# Fitting a nanobody to an acidic, aromatic surface

How can one binder satisfy both charged groups that favor water and greasy rings that favor burial? The target, a calcium-binding protein from Endozoicomonadaceae, mixes acidic, aromatic and small aliphatic side chains across helices and loops. The binder is a 119-residue nanobody.

Target sequence: MDIQHQPSMQNLIEDEIVVDCYDSEEVVSGWYHWLYDQMKFPFTARCIHETRGSLLRVDETVTVTDMGDMDECDAGMRVLIEWKDRTCSVPLEQLVYEGEDKNTQQAIKVWNYWMQQGYSF

Starting nanobody: QVQLVESGGGLVQAGGSLRLSCGASGTIFGILAVGWYRQASGKQRELVASIWSSGRTHYADSVKGRFTISRDNAKNTVYLQMNSLKPEDTAVYYCKALQVYRGRPSDYWGQGTQVTVSS

The predicted pose of the binder on its target:
Amino acid sequence: MDIQHQPSMQNLIEDEIVVDCYDSEEVVSGWYHWLYDQMKFPFTARCIHETRGSLLRVDETVTVTDMGDMDECDAGMRVLIEWKDRTCSVPLEQLVYEGEDKNTQQAIKVWNYWMQQGYSF
Amino acid sequence: QVQLVESGGGLVQAGGSLRLSCGASGTIFGILAVGWYRQASGKQRELVASIWSSGRTHYADSVKGRFTISRDNAKNTVYLQMNSLKPEDTAVYYCKALQVYRGRPSDYWGQGTQVTVSS
Repeated sequence: MDIQHQPSMQNLIEDEIVVDCYDSEEVVSGWYHWLYDQMKFPFTARCIHETRGSLLRVDETVTVTDMGDMDECDAGMRVLIEWKDRTCSVPLEQLVYEGEDKNTQQAIKVWNYWMQQGYSF
Repeated sequence: QVQLVESGGGLVQAGGSLRLSCGASGTIFGILAVGWYRQASGKQRELVASIWSSGRTHYADSVKGRFTISRDNAKNTVYLQMNSLKPEDTAVYYCKALQVYRGRPSDYWGQGTQVTVSS
């Protein structure tokens, strides 16, 4: 779904997530720490699309156990999953959360809003 | 790639005014924020003012009330109106764009424009 500008999510991003961020590295760090604080690990998630850097197939269910390393998040937030007895790093955008934790629900929704924004100059 | 070109710098007497322009070209989609920075000789570069895609603005304490940042989306240009200039405002002024594309932020800098305020 193409997400148009939504003022409540945009205000949350500017007021809490990237507040006082002035460069790209600070923006990545703001998101990393905010998501880490909001999401309740571990949680179950489902793969919703395939990508070259991940072996997950659509509809596979995984346990998300942690944030990925922040050093790997400059092109998008990554999380750690348990998969076939191994821990793997996958893009957060590859997953959907269908569980009951409200903070995890909102965190992923706001992240997906951010991923799809085309800010006008 | 975003290319930024500053203009409007020059020599002005104390108490005077200048308007700086930052024109953006290239792949200008996804500009979340634009900021003006300045660097005086021998000093660290500092944020002067910023404007976000939402219209929200921020100013350094040293320029608040004297400088105004604004934008013209039709011209892809951000302005810094500098009033009541002081010799301590002398610096090279840079604009910087914070671009976000598919959630990935990137920084782009202009080449800078000199502002000199004579006493």

Numbering is sequential along each chain and follows no antibody scheme. All structures and outcomes here come from a structural model, so they are plausible but untested predictions. Every mutant is made from, and compared with, the best design so far, called the parent.

## 1. P105K

What follows when P105K puts a lysine in CDR3? The predicted loss is large, and the starting design remains the parent. Binder P105 rests against target S24, V27 and V28, whereas the mutant has no reliable docked structure. A long, charged side chain probably suits this mostly nonpolar helical patch less well than a compact ring.

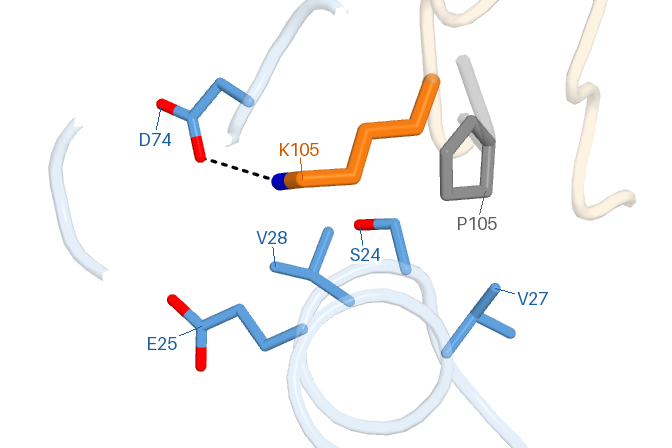
P105K beside target S24, V27 and V28, with the old side chain gray, the new one orange and target residues blue. In every panel, a dashed line is a polar contact in that particular model; a bond that most other predictions lack is treated as absent in the text.

## 2. L98E

How does the CDR3 edit L98E fare? It is predicted to be severely damaging and is dropped. Binder L98 lies against target S24 and V27, but with glutamate the model cannot place the binder confidently. The likely cost is burying a negative charge against a valine, close to the target's acidic D23.

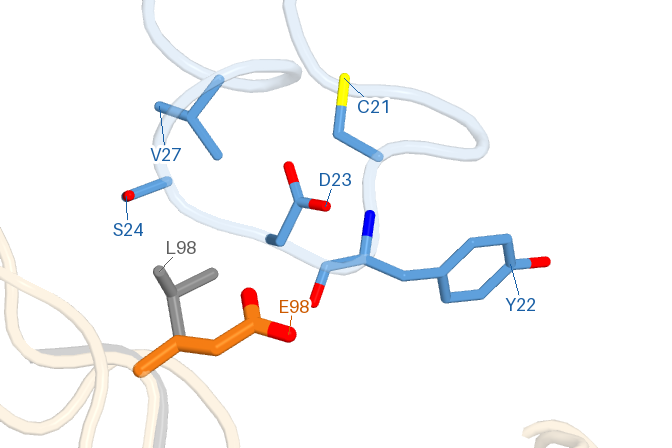
L98E, laid onto the parent's pose, near target D23, S24 and V27.

## 3. G30D+W52Y+G103S

What comes of G30D+W52Y+G103S, one edit in each CDR? The mutant is far inferior by the score and is discarded. In the parent, binder W52 covers target E14 and V18, while the backbones of G30 and G103 hydrogen-bond to target Y119 and W114. No dependable complex emerges for the mutant. Replacing glycines may strain the loops, but the effects cannot be separated.

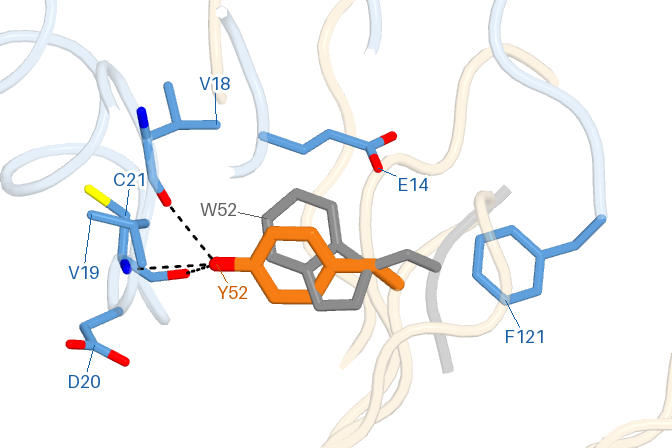
W52Y near target E14, V18 and V19.

## 4. S54N

What does S54N do in CDR2? Predicted affinity increases, and this mutant becomes the parent. Serine hydrogen-bonds only to target E14. Asparagine bonds to target N11 and D15, while lying against E14 and bonding to it through the binder backbone. Binder L32 and S53 also gain contacts with E14, although N73 leaves target F121. The amide reaches farther than a hydroxyl and can both donate and accept hydrogen bonds, which plausibly suits this polar helix face.

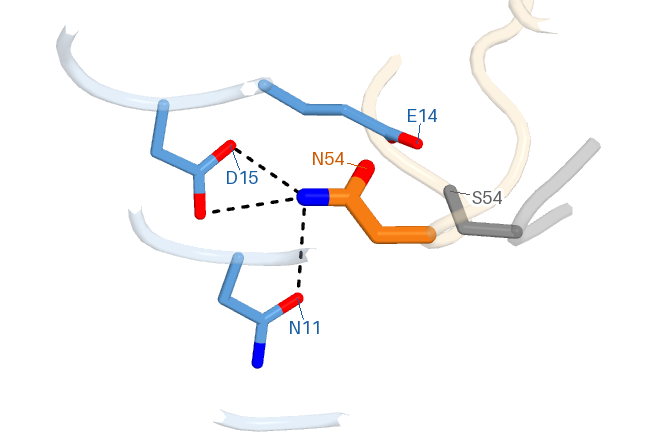
S54N with target N11, E14 and D15.

## 5. F29L+Y101D+R102N

How does F29L+Y101D+R102N, in CDR1 and CDR3, compare? The modelled interface improves, and all three edits are carried forward. Binder F29 only grazes target Q117, whereas L29 settles against S120, and framework N73 returns to target F121. Position 101 makes no lasting contact before or after, and 102 just brushes target M115 either way. The leucine offers the most visible explanation, but its contribution is not isolated.

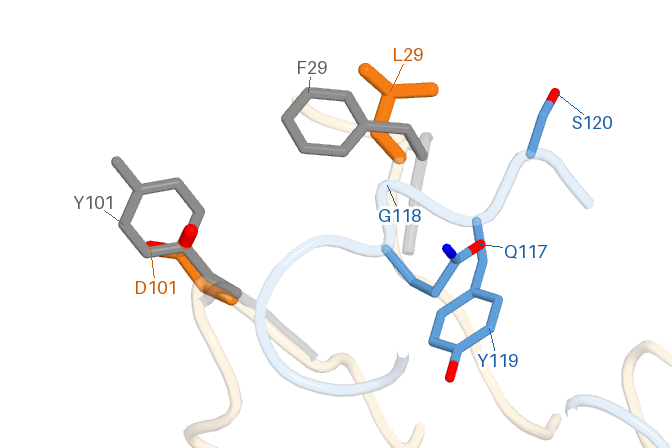
F29L and Y101D beside target Q117, Y119 and S120.

## 6. L29M+G30Y+S53P

What is the effect of L29M+G30Y+S53P in CDR1 and CDR2? Predicted affinity decreases, so the parent stays. Binder M29 only skims target Y119 and S120. Y30 reaches target Q10 and Q117 but gives up glycine's backbone bond to Y119. P53, lacking both a hydroxyl and a backbone NH, touches target E14 without serine's hydrogen bonds, and binder L32 slips off E14. The new contacts apparently do not repay the lost ones.

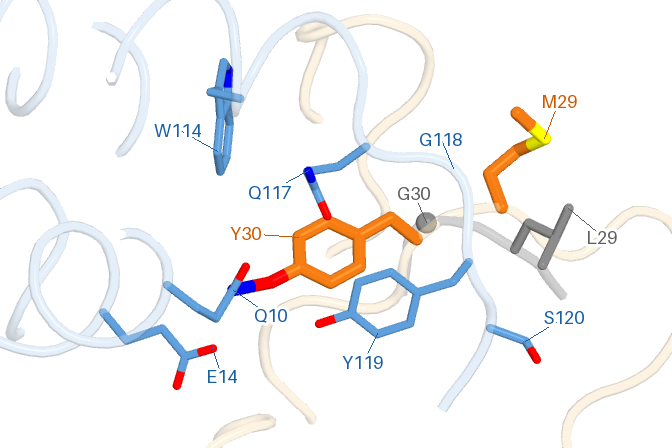
G30Y and L29M near target Q10, Q117, Y119 and S120.

## 7. L32K+H58I+G103Y

Where does L32K+H58I+G103Y, spread over all three CDRs, lead? It brings a large predicted loss and is set aside. In the parent, binder L32 nestles against target E14 and W114, H58 grazes target Y22, and the G103 backbone bonds to W114. The mutant's placement is uncertain. Lysine might seem a partner for E14, but burying its charge beside tryptophan could be costly, as could a bulky ring at 103.

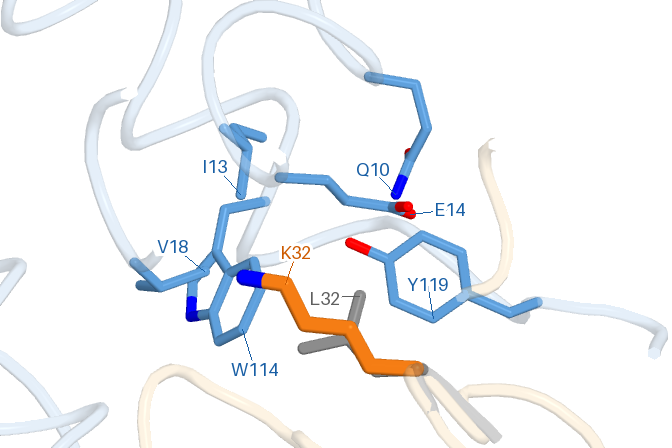
L32K, laid onto the parent's pose, near target E14, W114 and Y119.

## 8. I31A

What happens when I31A shortens a CDR1 side chain? The modelled interface deteriorates, and isoleucine is kept. Alanine still touches target F121, but that ring loses binder V34 and meets V2 and L4. Binder G30 shifts its backbone bond from target Y119 to S120, and the S53 backbone lets go of target E14. Isoleucine's bulk seems to hold the end of the target chain in position.

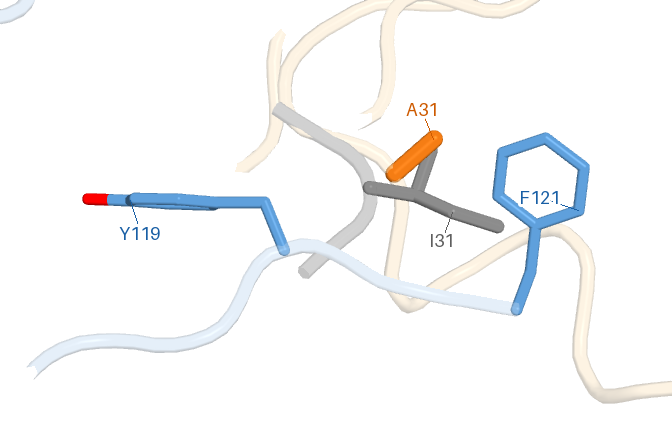
I31A with target Y119 and F121.

## 9. L29I+L98T+D107H

How does L29I+L98T+D107H, in CDR1 and CDR3, turn out? It is predicted to be very damaging, and none of it is retained. In the parent, binder L29 contacts target S120, L98 covers S24 and V27, and D107 hydrogen-bonds to the side chain and backbone of target S24. The model finds no convincing arrangement for the mutant. Threonine offers less nonpolar surface, and histidine is unlikely to reproduce a carboxylate's bonds, but the blame cannot be divided.

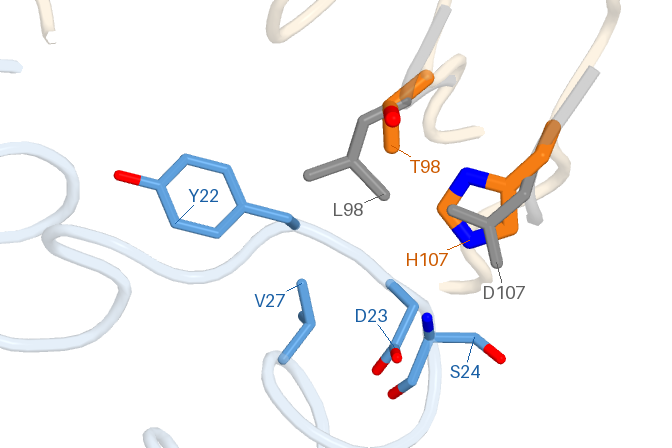
D107H and L98T near target D23, S24 and V27.

## 10. G30D+N54Y+G103S

What does G30D+N54Y+G103S do across the three CDRs? Predicted affinity decreases sharply, leaving the parent in place. Binder Y54 leans on target Q10, abandoning asparagine's bonds to N11, E14 and D15, and binder L32 and W52 lose E14 too. D30 still bonds to the target Y119 backbone, while S103 trades a backbone bond to target W114 for contact with W111 and M115. Binder D107 also sits near the like-charged target D23. The unravelling around E14 is a plausible cause, though not an isolated one.

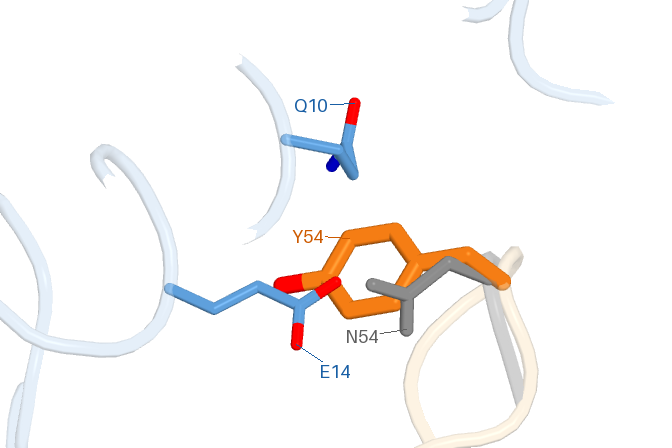
N54Y with target Q10 and E14, the parent binder laid onto the mutant's pose.

## 11. G30M+N54R+P105W

What results from the larger side chains of G30M+N54R+P105W? The mutant is greatly inferior by the score and is not kept. With no trustworthy complex, only the parent's contacts offer clues: binder G30 bonds to target Y119, N54 to N11, E14 and D15, and P105 fits against S24, V27 and V28. Arginine complements the acids in charge but may be too long, and tryptophan may crowd the valines.

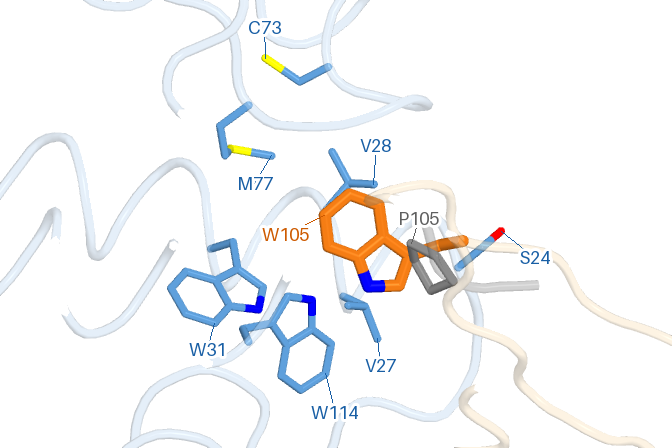
P105W near target S24, V27 and V28.

## 12. V34M+S53N+N54S

How does V34M+S53N+N54S, in CDR1 and CDR2, perform? The result is a predicted loss, and the parent stands. Binder M34 and N53 touch target F121 as their predecessors do, but N53 lacks serine's bonds to target E14. S54 bonds to E14 alone, giving up target N11 and D15, while binder H58 gains a bond to target Y22. Although the edits are confounded, this agrees with mutant 4 in favoring asparagine at 54.

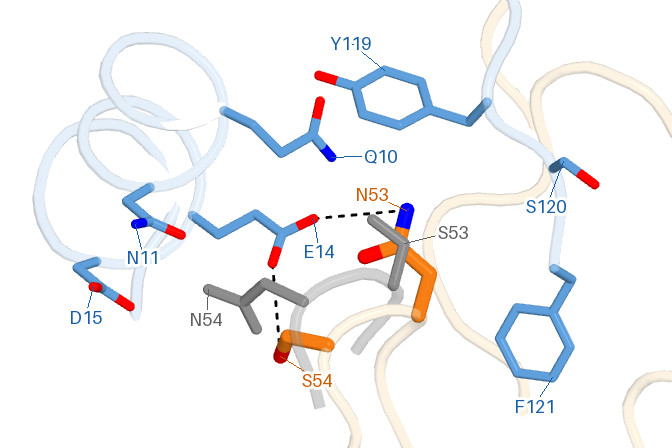
S53N and N54S near target N11, E14, D15 and F121.

## 13. W52F+S53A+L98I

What comes of W52F+S53A+L98I in CDR2 and CDR3? The combination is predicted to be advantageous and becomes the parent. Binder F52 keeps target E14 and exchanges V18 for Y22, which binder S50 now contacts too. A53 loses the hydroxyl bond to E14 but keeps the backbone one, and rests on target Y119 instead of F121. I98 retains target V27 and swaps S24 for Y22 and D23. Closer packing around Y22 may explain the gain, which belongs to the set as a whole.

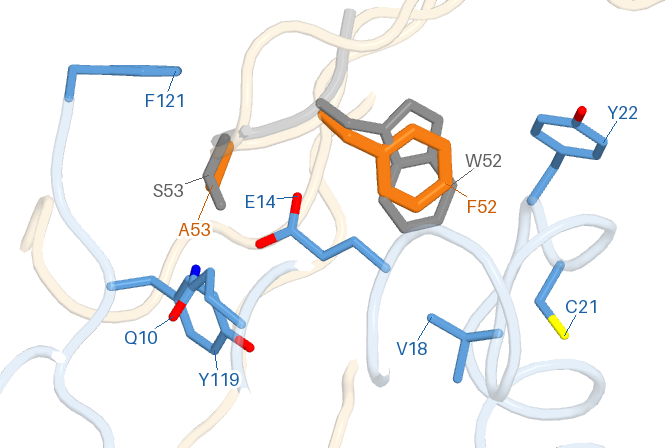
W52F and S53A with target E14, V18, Y22 and Y119.

## 14. I98F

What if I98F introduces a ring into CDR3? A large predicted loss follows, so isoleucine stays. Binder I98 fits against target Y22, D23 and V27, but the phenylalanine mutant cannot be docked with confidence. Being nonpolar is apparently not enough here, and the rigid ring is probably too large.

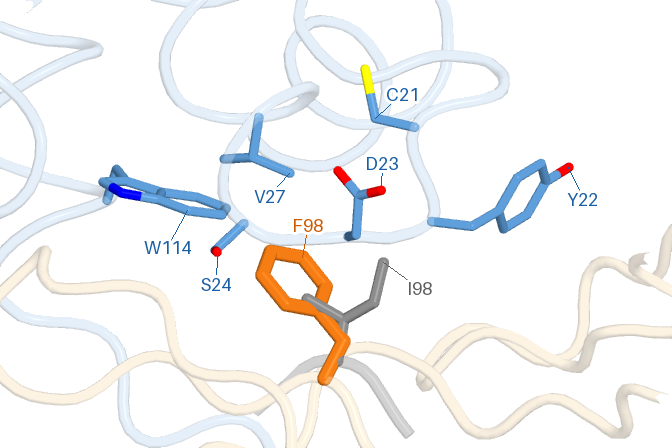
I98F near target Y22, D23 and V27.

## 15. P105V

How does the CDR3 edit P105V compare? It is inferior by the score, and proline is retained. Valine touches the same target residues, S24, V27 and V28, so local contacts do not explain the result. Farther off, binder L32, F52 and A53 lose contacts with target E14. Proline's constrained backbone may help set the angle of the whole binder.

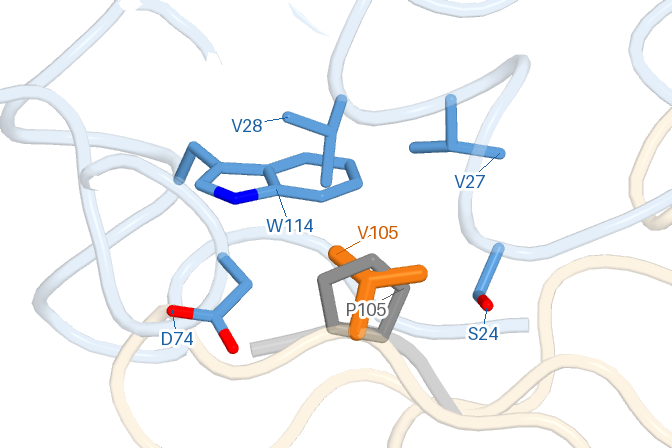
P105V with target S24, V27 and V28.

## 16. I98L

What happens when I98L restores the original CDR3 residue? Predicted affinity decreases, and the edit is dropped. Leucine keeps target D23 and V27 but contacts S24 in place of Y22. Binder Y37 loses its bond to the Y22 backbone, and L32 and F52 leave target E14, while F52 and R56 pick up target D20. Since these side chains are isomers, isoleucine's advantage in this parent probably lies in shape.

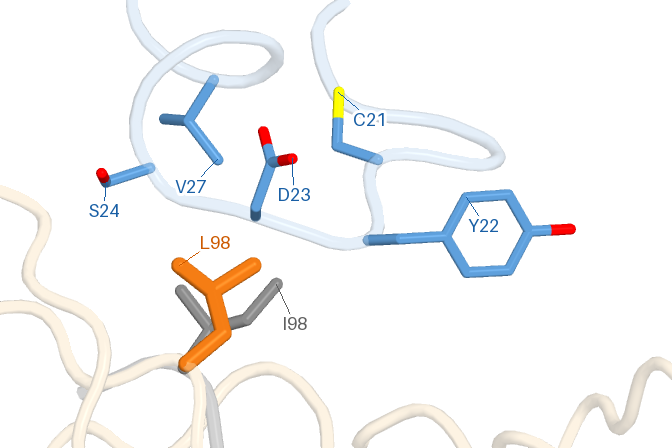
I98L with target Y22, D23, S24 and V27.

## The resulting design

The best design is mutant 13, carrying F29L+W52F+S53A+N54 from the edits above together with its CDR3 changes; in full, it differs from the start by F29L+W52F+S53A+S54N+L98I+Y101D+R102N. It is far superior to the start by the score, and its modelled interface is confident.

Final nanobody: QVQLVESGGGLVQAGGSLRLSCGASGTILGILAVGWYRQASGKQRELVASIFANGRTHYADSVKGRFTISRDNAKNTVYLQMNSLKPEDTAVYYCKAIQVDNGRPSDYWGQGTQVTVSS

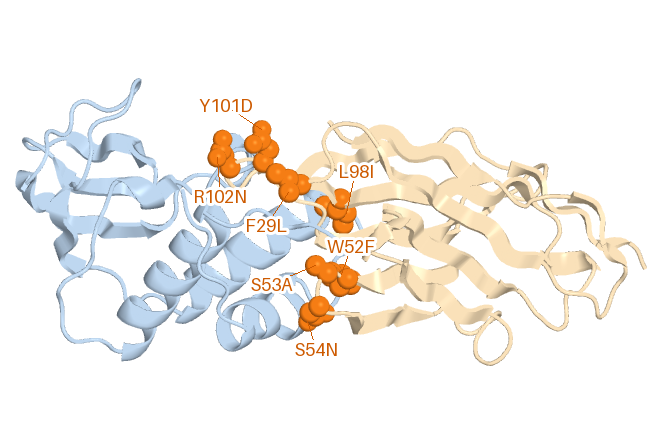
The final complex, with the target pale blue, the binder pale orange and side chains that differ from the start as orange spheres.

## What this target wants

At the target's polar N11, E14 and D15, the predictions favor asparagine at binder 54, supported by the A53 backbone and a salt bridge from R56 to D15. Against target Y22 and the V27–V28 patch, they favor closely fitted nonpolar residues: isoleucine at 98 and proline at 105, with F52 also on Y22. Binder Y37 and K96 bond to the Y22 backbone, and D107 bonds to target S24 despite the nearby charge of D23.

Target F121 is held by binder I31, V34 and framework residues, with isoleucine preferred to alanine at 31. Binder L32 and V100 cover target W114. The glycines at 30 and 103 supply backbone bonds to target Y119 and W114, and every mutant replacing either is a predicted loss, though always alongside other edits.

The predictions argue against glutamate or phenylalanine at 98, lysine at 105 and, less directly, bulky residues at 54. Even conservative swaps at 98 and 105 can disturb modelled contacts as far away as target E14.